# Nanobody substitutions at a helical surface of FliS

The binder, a nanobody (VHH), covers a mostly helical surface on the flagellar secretion chaperone FliS from an unclassified Spirochaetota organism. The surface consists of two helical stretches and the loop between them. It combines a hydrophobic patch of isoleucine, methionine and phenylalanine with polar side chains, acidic residues and a lysine.

Target sequence, which may be one domain of the protein: MDKENILHYRETQIKTASKGKLIVILYDGLLRFLDIALENIPKKKYDVVNNNIIKAQDIITELIMSLNMDAGDISQKLFSIYTFFNKMLIEGNMKKDPKPIIFVRKMAAELRDAWNQIANKGGTPDIEDMKKDGGIDVAG

Starting nanobody: QVQLVETGGGLVQPGGSLRLSCTASGFTFSNAVMTWYRQAPGKQRELVAVISRNGSRTNYTDSVRGRFTISRDNTKNMVYLQMNSLKPEDTAVYYCNVISGDSWGQGTQVTVSS

Predicted structure:
């Protein structure tokens, strides 16, 4: 195996693992911002709630911009889920109602766990395998 | 109240170009992720393009990637869709919206035929 092919293979593996781990990191950040917002609603620290919901929405926007829109049905379902997350967070933040925010947190945690399983498959997921897993693919 | 007004549609031959405009009001435009959707006869409304709040990030469905360009002007509360190399399958009513928005405009008809 020649040296140029080895270097190309290693570079591809690093980029693939980074993308999968970046998606899990985004979900972890989303969950943290939602938890901070939920903790501060009963404390009536509404500036903290507002700031953390805005940060959560920015993460959701990044997830939307990272979708492979043509990965079939699962990508369209993820887009619909993310747009619904934004709607629920806007409503929850406007009304200072924890229920829509709790709902988003629950669904985001389930999606995060699914992404984490893919990122941990063999430790360095192949880009082609992630594209075939439909909708969780980070290819832009 | 959210209001969206789409303009710029029309009849065009295959390979032609159109530029759609959307004027938005009733919300803080510069804080909103904006989208274009289209609805062909007998089909459900489908996403075409999305643009981030400051315009720095975009995404497209693959059928329009490389042919359509979404852009925005936050000083004028406008979002645009430049459509090049139009095909008959692009025939639809086109709608803009804020992401997850429940209010829809009348849309603008785009018809691509010989």
């Amino acid at each position: 195996m020649d040296k140029e092919n080895i270097l190309h293979y290693r570079e591809t593996q690093i980029k693939t693992a980074s993308k999968g781990k970046l998606i899990v990191i985004l979900y972890d950040g989303l969950l943290r911002f939602l938890d901070i917002a939920l903790e501060n609603i009963p404390k009536k620290k509404y500036d903290v709630v507002n700031n953390n919901i805005i940060k959560a929405q920015d993460i959701i926007t990044e997830l939307i911009m990272s979708l492979n829109m043509d990965a079939g049905d699962i990508s369209q379902k993820l887009f619909s889920i993310y747009t619904f997350f934004n709607k629920m967070l806007i409503e929850g933040n406007m009304k200072k109602d924890p229920k829509p925010i709790i709902f988003v947190r629950k669904m985001a945690a389930e999606l995060r766990d699914a992404w984490n399983q893919i990122a941990n498959k063999g430790g360095t997921p192949d880009i082609e395998d992630m594209k075939k897993d439909g909708g969780i693919d980070v290819a832009g | 109240q959210v209001q969206l007004v789409e303009t710029g549609g029309g009849l065009v031959q295959p390979g032609g170009s159109l530029r759609l405009s959307c004027t938005a009001s009733g919300f803080t435009f510069s804080n909103a992720v904006m989208t274009w959707y289209r609805q062909a006869p007998g089909k459900q409304r489908e996403l075409v393009a999305v643009i981030s709040r400051n315009g720095s990030r975009t995404n497209y469905t693959d059928s329009v990637r490389g042919r359509f360009t979404i852009s925005r002007d936050n000083t004028k509360n406008m979002v645009y869709l430049q459509m090049n190399s139009l095909k008959p399958e692009d025939t639809a009513v086109y709608y803009c919206n804020v992401i997850s928005g429940d209010s829809w405009g009348q849309g603008t008809q785009v018809t691509v035929s010989s």

Residues are numbered sequentially along each chain, without an antibody numbering scheme. All structures and binding changes described here are computational predictions, not measurements.

In the starting design, the binder's CDR1 lies against target T61, its CDR2 runs from target D58 to the loop, and its CDR3 reaches target I64, F79, T83 and K87. Each design is made from the running best, initially the starting nanobody, and compared with it.

## 1. N59R

N59R, in CDR2, is predicted to be harmful. Binder N59 hydrogen-bonds to the backbone of target I64, M65 and L67, where the helix gives way to the loop, and rests against M65 and M69. With arginine, the nanobody cannot be placed reliably, so its new contacts are unknown. A long, charged side chain may fit poorly so close to the target backbone. The starting design remains the running best.

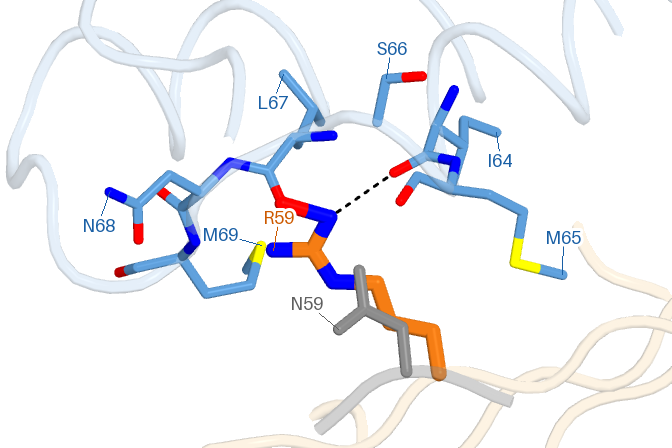
N59R is shown with the old side chain in gray, the new one in orange, and target I64, M65, S66, L67, N68 and M69 in blue. Only one of the repeated predictions is pictured each time, with dashes for its possible hydrogen bonds; only those that persist from model to model count as bonds in the text.

## 2. R57K+I99L

With R57K+I99L, the modelled interface improves greatly. In CDR2, lysine does what arginine did, forming a salt bridge with target E62 and lying against M65. In CDR3, leucine keeps the contacts with target I64 and F79 but meets N86 in place of T83. Neighboring binder S100 gains packing and a hydrogen bond with target N86, while binder D62 loses its packing against target D70.

Leucine branches farther from the backbone than isoleucine, which may let CDR3 settle more comfortably on the helix, although this design alone cannot separate the two substitutions. Both are carried forward.

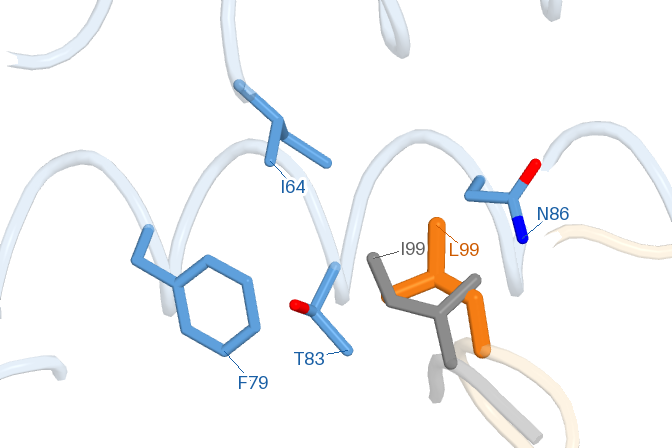
I99L is shown with target I64, F79, T83 and N86.

## 3. V33T

V33T, in CDR1, is expected to enhance affinity. Valine simply rests against target T61, whereas threonine hydrogen-bonds to it. The two side chains have nearly the same shape, so the likely benefit is a polar partner for the target hydroxyl with no added bulk. Elsewhere, binder D62 regains its packing against target D70. V33T joins the running best.

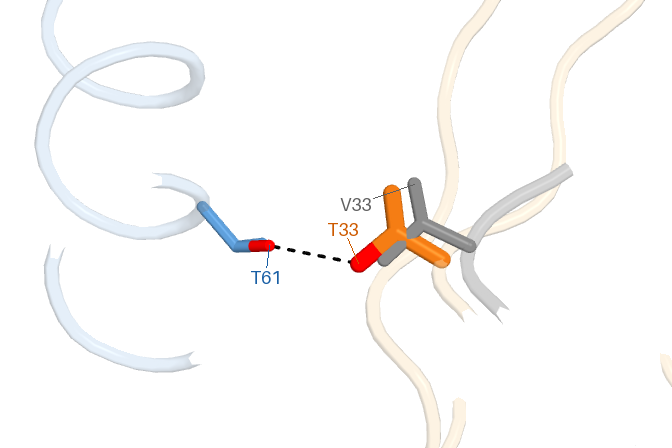
V33T is shown beside target T61.

## 4. K57F

The modelled interface deteriorates sharply with K57F. Binder K57 lies along target E62 and M65 and pairs its charge with E62. The phenylalanine design yields no trustworthy complex to inspect. A rigid aromatic ring may be unable to follow the path of a slender, flexible chain, and it also removes the charge. The running best keeps K57.

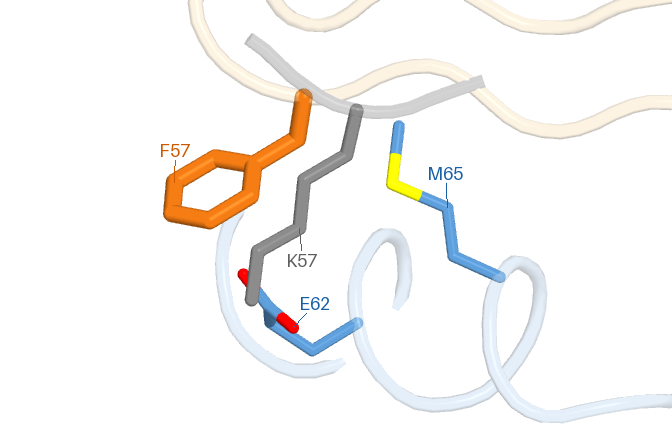
K57F is shown with target E62 and M65.

## 5. S100N

S100N, in CDR3, is expected to reduce affinity substantially. Binder S100 sits tight against the target helix, hydrogen-bonding to N86 and to the backbone of T83 and K87. Asparagine can also form hydrogen bonds, but it is larger and plausibly lacks room here. Its placement is too uncertain to confirm this, and the substitution is dropped.

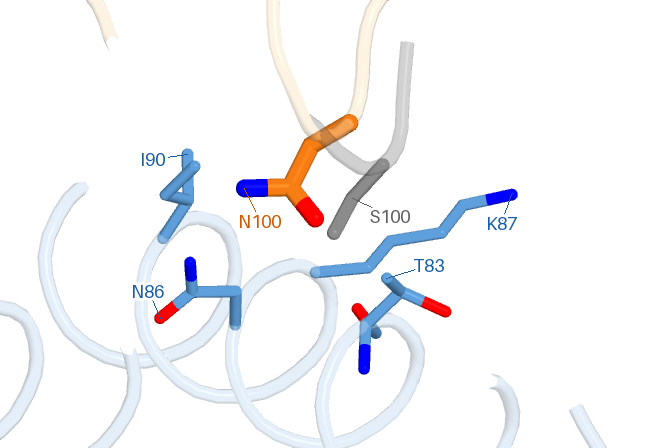
S100N is shown with target T83, N86, K87 and I90.

## 6. D102A

D102A is predicted to be very harmful. Binder D102, in CDR3, forms a salt bridge with target K87, while alanine makes no lasting contact with the target. Binder S100 also loses its hydrogen bond to the backbone of target K87. The charge pair probably both attracts the target and holds this part of CDR3 in position. D102 stays.

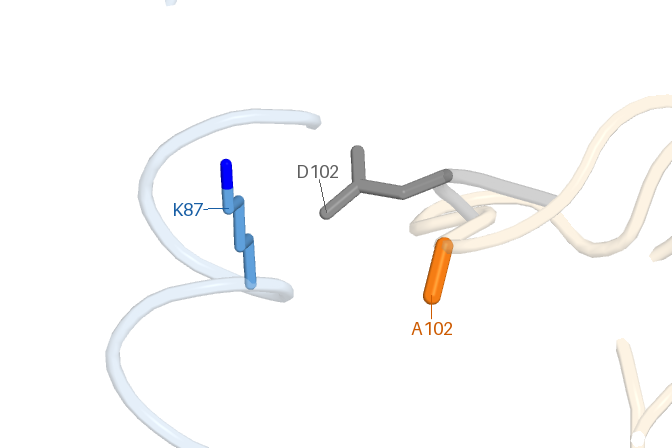
D102A is shown beside target K87.

## 7. S100G

S100G improves the modelled interface. Glycine gives up serine's hydrogen bonds to target T83, N86 and K87, and only grazes T83 and K87. In CDR1, binder N31 gains a contact with target I54.

The lost bonds do not explain a gain. One possibility is that removing the side chain relieves crowding or frees the CDR3 backbone, letting the whole nanobody sit better. That would also fit the poor result with the larger asparagine. S100G is carried forward.

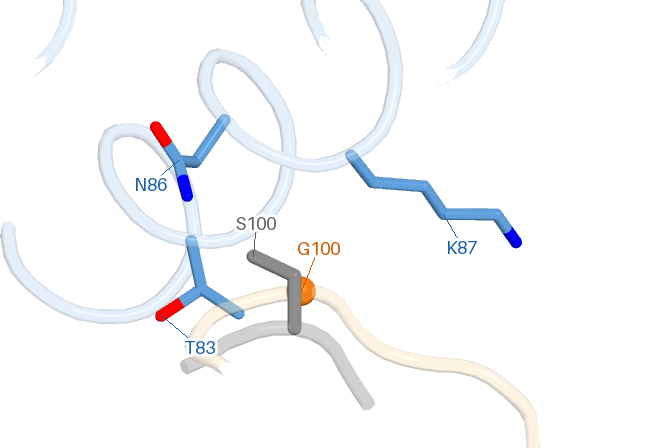
S100G is shown with target T83, N86 and K87.

## 8. K57R

K57R, which restores the starting residue, is predicted to be harmless but brings no gain. Arginine and lysine both form a salt bridge with target E62 and lie against M65. Their equivalence here suggests that I99L supplies most of the improvement in design 2, though the binder has changed elsewhere since then. The running best retains K57.

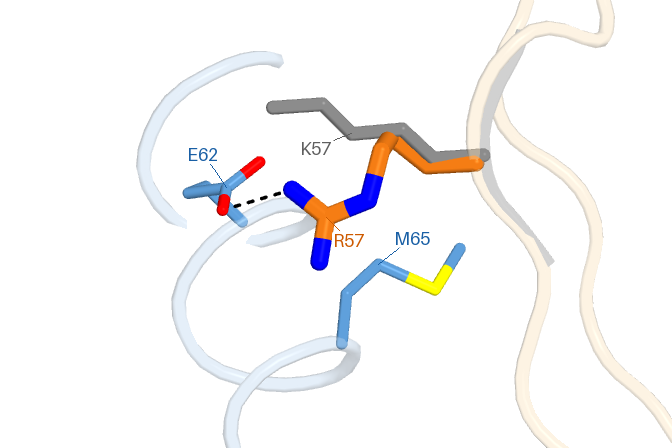
K57R is shown with target E62 and M65.

## 9. I51Y

I51Y, in CDR2, is expected to reduce affinity greatly. Binder I51 only brushes target M65, and tyrosine has no consistent target contact, so the contacts do not account for the loss. This position usually points into the nanobody's own core, where a large ring could distort the support for CDR2. The substitution is not kept.

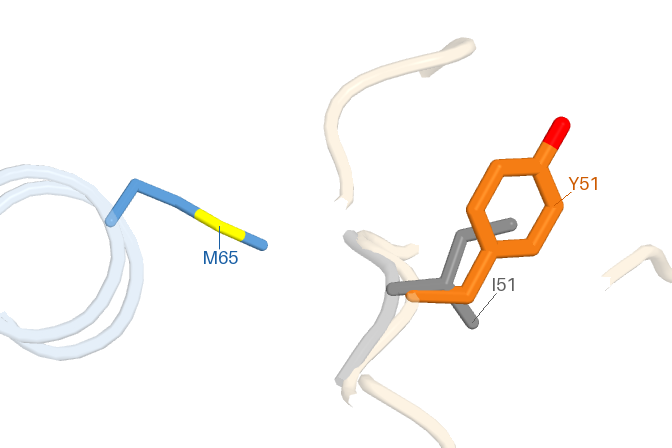
I51Y is shown near target M65.

## 10. T58K+G100S

With T58K+G100S, the modelled interface deteriorates. Binder position 58 has only marginal contact with target M65, whether it is threonine or lysine. Serine at binder position 100 recovers its hydrogen bonds to target T83, N86 and K87, but packing is lost between binder N31 and target I54 and between binder L99 and target T83.

Undoing the helpful S100G could be enough to explain the result, and the effect of T58K alone is unknown. Neither substitution is carried forward.

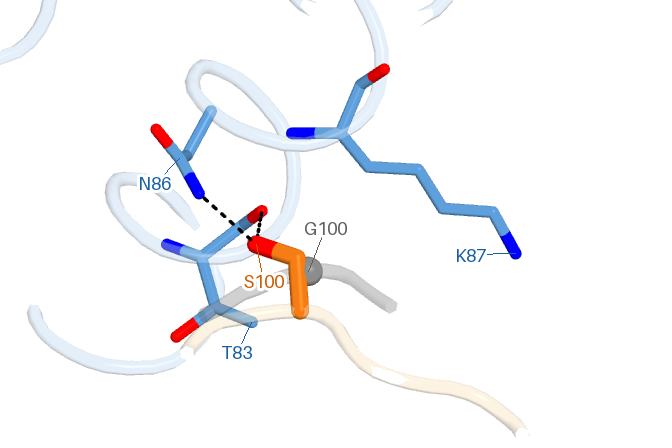
G100S is shown with target T83, N86 and K87.

## 11. L99R+D102E

The CDR3 pair L99R+D102E is predicted to be strongly harmful. In the running best, L99 nestles among target I64, F79, T83 and N86, with a hydrogen bond from its backbone to N86, and binder D102 pairs with target K87. The new design has no dependable binding geometry.

Arginine would bring a charge into a largely hydrophobic site, while glutamate keeps its charge but extends it farther from the backbone. Either or both could be responsible, and both are discarded.

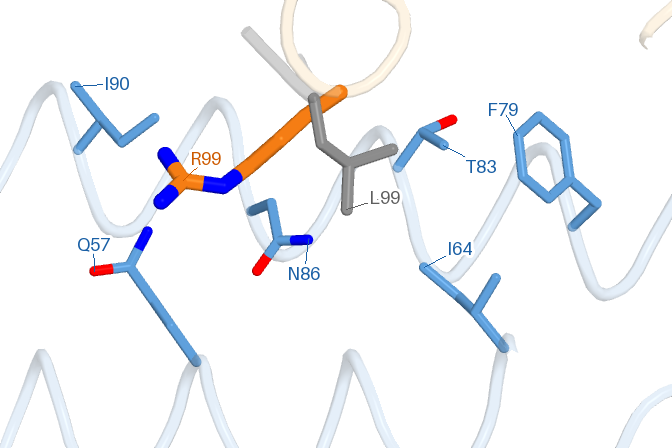
L99R is shown with target Q57, I64, F79, T83, N86 and I90.

## 12. K57M

K57M leaves the expected affinity about the same. Methionine lies against target E62 and M65 as lysine does, but cannot form the salt bridge. Since lysine, arginine and methionine fare alike and phenylalanine fares much worse, a long, flexible chain appears to matter more here than a positive charge. The running best is unchanged.

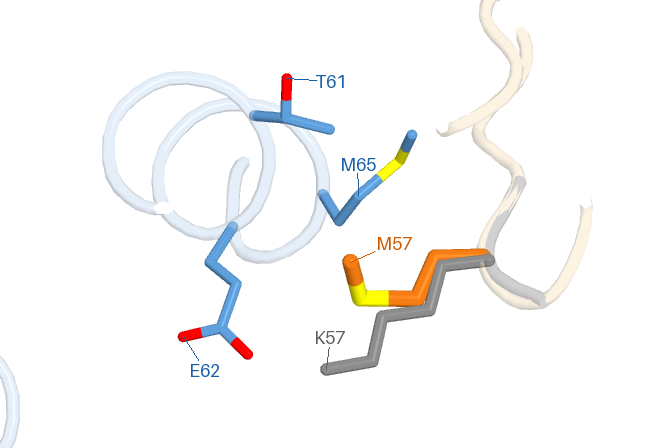
K57M is shown with target T61, E62 and M65.

## 13. N31I

N31I, in CDR1, is predicted to be neutral. Isoleucine contacts target I54 just as asparagine does, and packing appears between binder Y37 and target F79 and between binder V50 and target I64. These additions bring no clear benefit. Position 31 lies at the edge of the site, where a hydrophobic side chain may stay too exposed to help. N31 is retained.

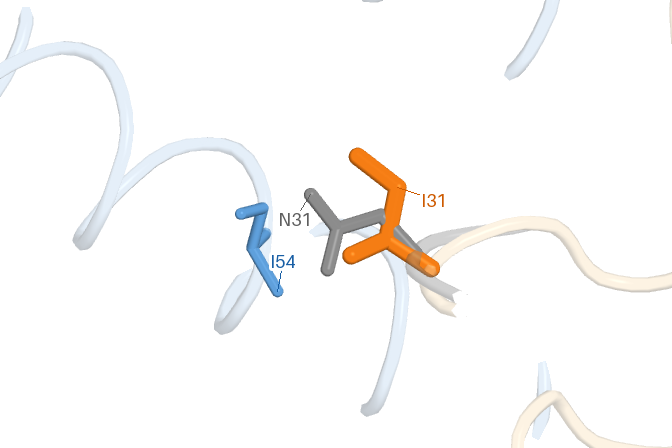
N31I is shown beside target I54.

## 14. S52L

S52L makes the modelled interface deteriorate markedly. Binder S52, in CDR2, lightly touches target T61 and M65, whereas leucine sits against T61. That fuller contact does not itself explain the loss. Leucine may crowd the space near target T61, which binder T33 also uses, or disturb the CDR2 turn. Serine stays.

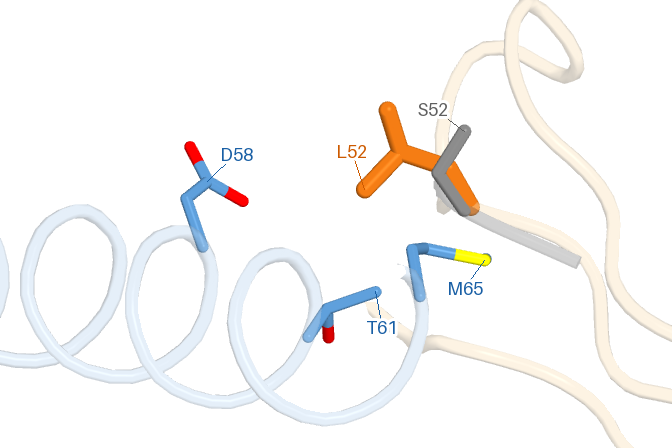
S52L is shown with target D58, T61 and M65.

## 15. T33L

T33L is expected to reduce affinity by a large margin. Leucine still touches target T61 but cannot hydrogen-bond to it through its side chain. Packing is also lost across the CDRs, between binder N31 and target I54, binder R53 and target D58, and binder L99 and target I64. Such widespread losses suggest that the larger side chain props the two surfaces apart. The running best keeps T33.

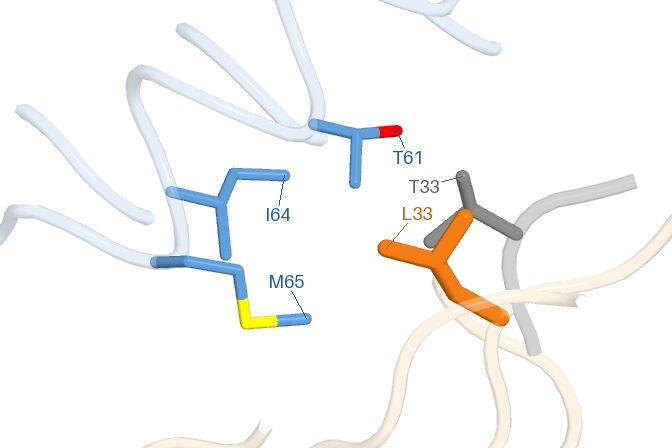
T33L is shown with target T61, I64 and M65.

## 16. N59F

With N59F, the modelled interface holds roughly steady. Binder N59 hydrogen-bonds to the backbone of target I64 and L67 and touches M65. Phenylalanine forgoes those bonds and lies against target M65 and M69. Aromatic rings pair well with methionine, so hydrophobic contact may make up for the lost bonds in a way that arginine apparently cannot. N59 is retained.

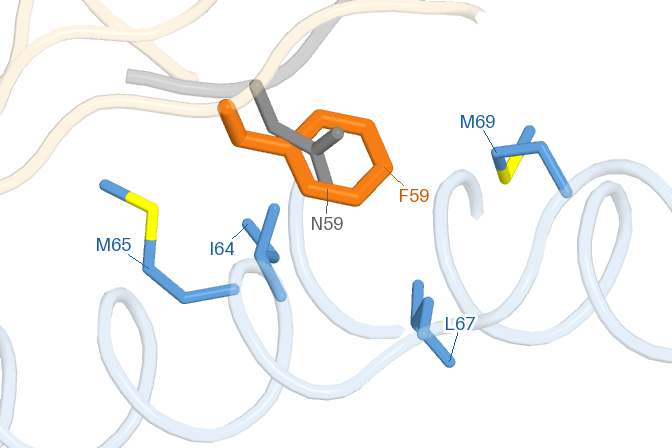
N59F is shown with target I64, M65, L67 and M69.

## The overall best design

The overall best is design 7, which carries V33T+R57K+I99L+S100G. Its interface is predicted with confidence and is greatly improved over that of the starting model.

Final sequence: QVQLVETGGGLVQPGGSLRLSCTASGFTFSNATMTWYRQAPGKQRELVAVISRNGSKTNYTDSVRGRFTISRDNTKNMVYLQMNSLKPEDTAVYYCNVLGGDSWGQGTQVTVSS

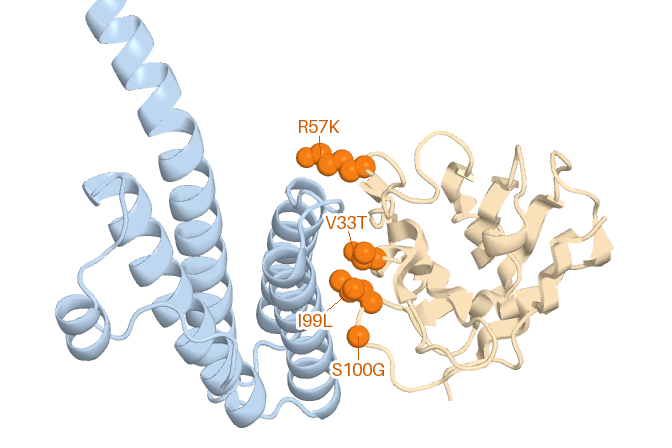
The whole final complex is shown with the target in pale blue, the binder in pale orange, and the side chains that differ from the start as orange spheres.

## What this target wants from a binder

In CDR3, the predictions favor leucine at binder position 99 against target I64 and F79, glycine at position 100, and aspartate at position 102 to pair with target K87. In CDR1, they favor threonine at position 33 as a compact hydrogen-bonding partner for target T61.

CDR2 allows more choice. Binder position 57 suits a long, flexible chain across target E62 and M65, whether lysine, arginine or methionine. Binder position 59 accepts either asparagine, which bonds to the target backbone, or phenylalanine, which meets the target methionines. The final model also pairs binder R53 with target D58 and sets binder L47 and V50 against target F79 and M65 respectively, though no substitution tests those positions.

The predictions disfavor added bulk at binder positions 33, 51, 52 and 100, phenylalanine at 57, arginine at 59, removal of the acid at 102, and the combination L99R+D102E. On this surface, they generally favor side chains whose size and shape let the nanobody lie close to the helices, even at the cost of some hydrogen bonds.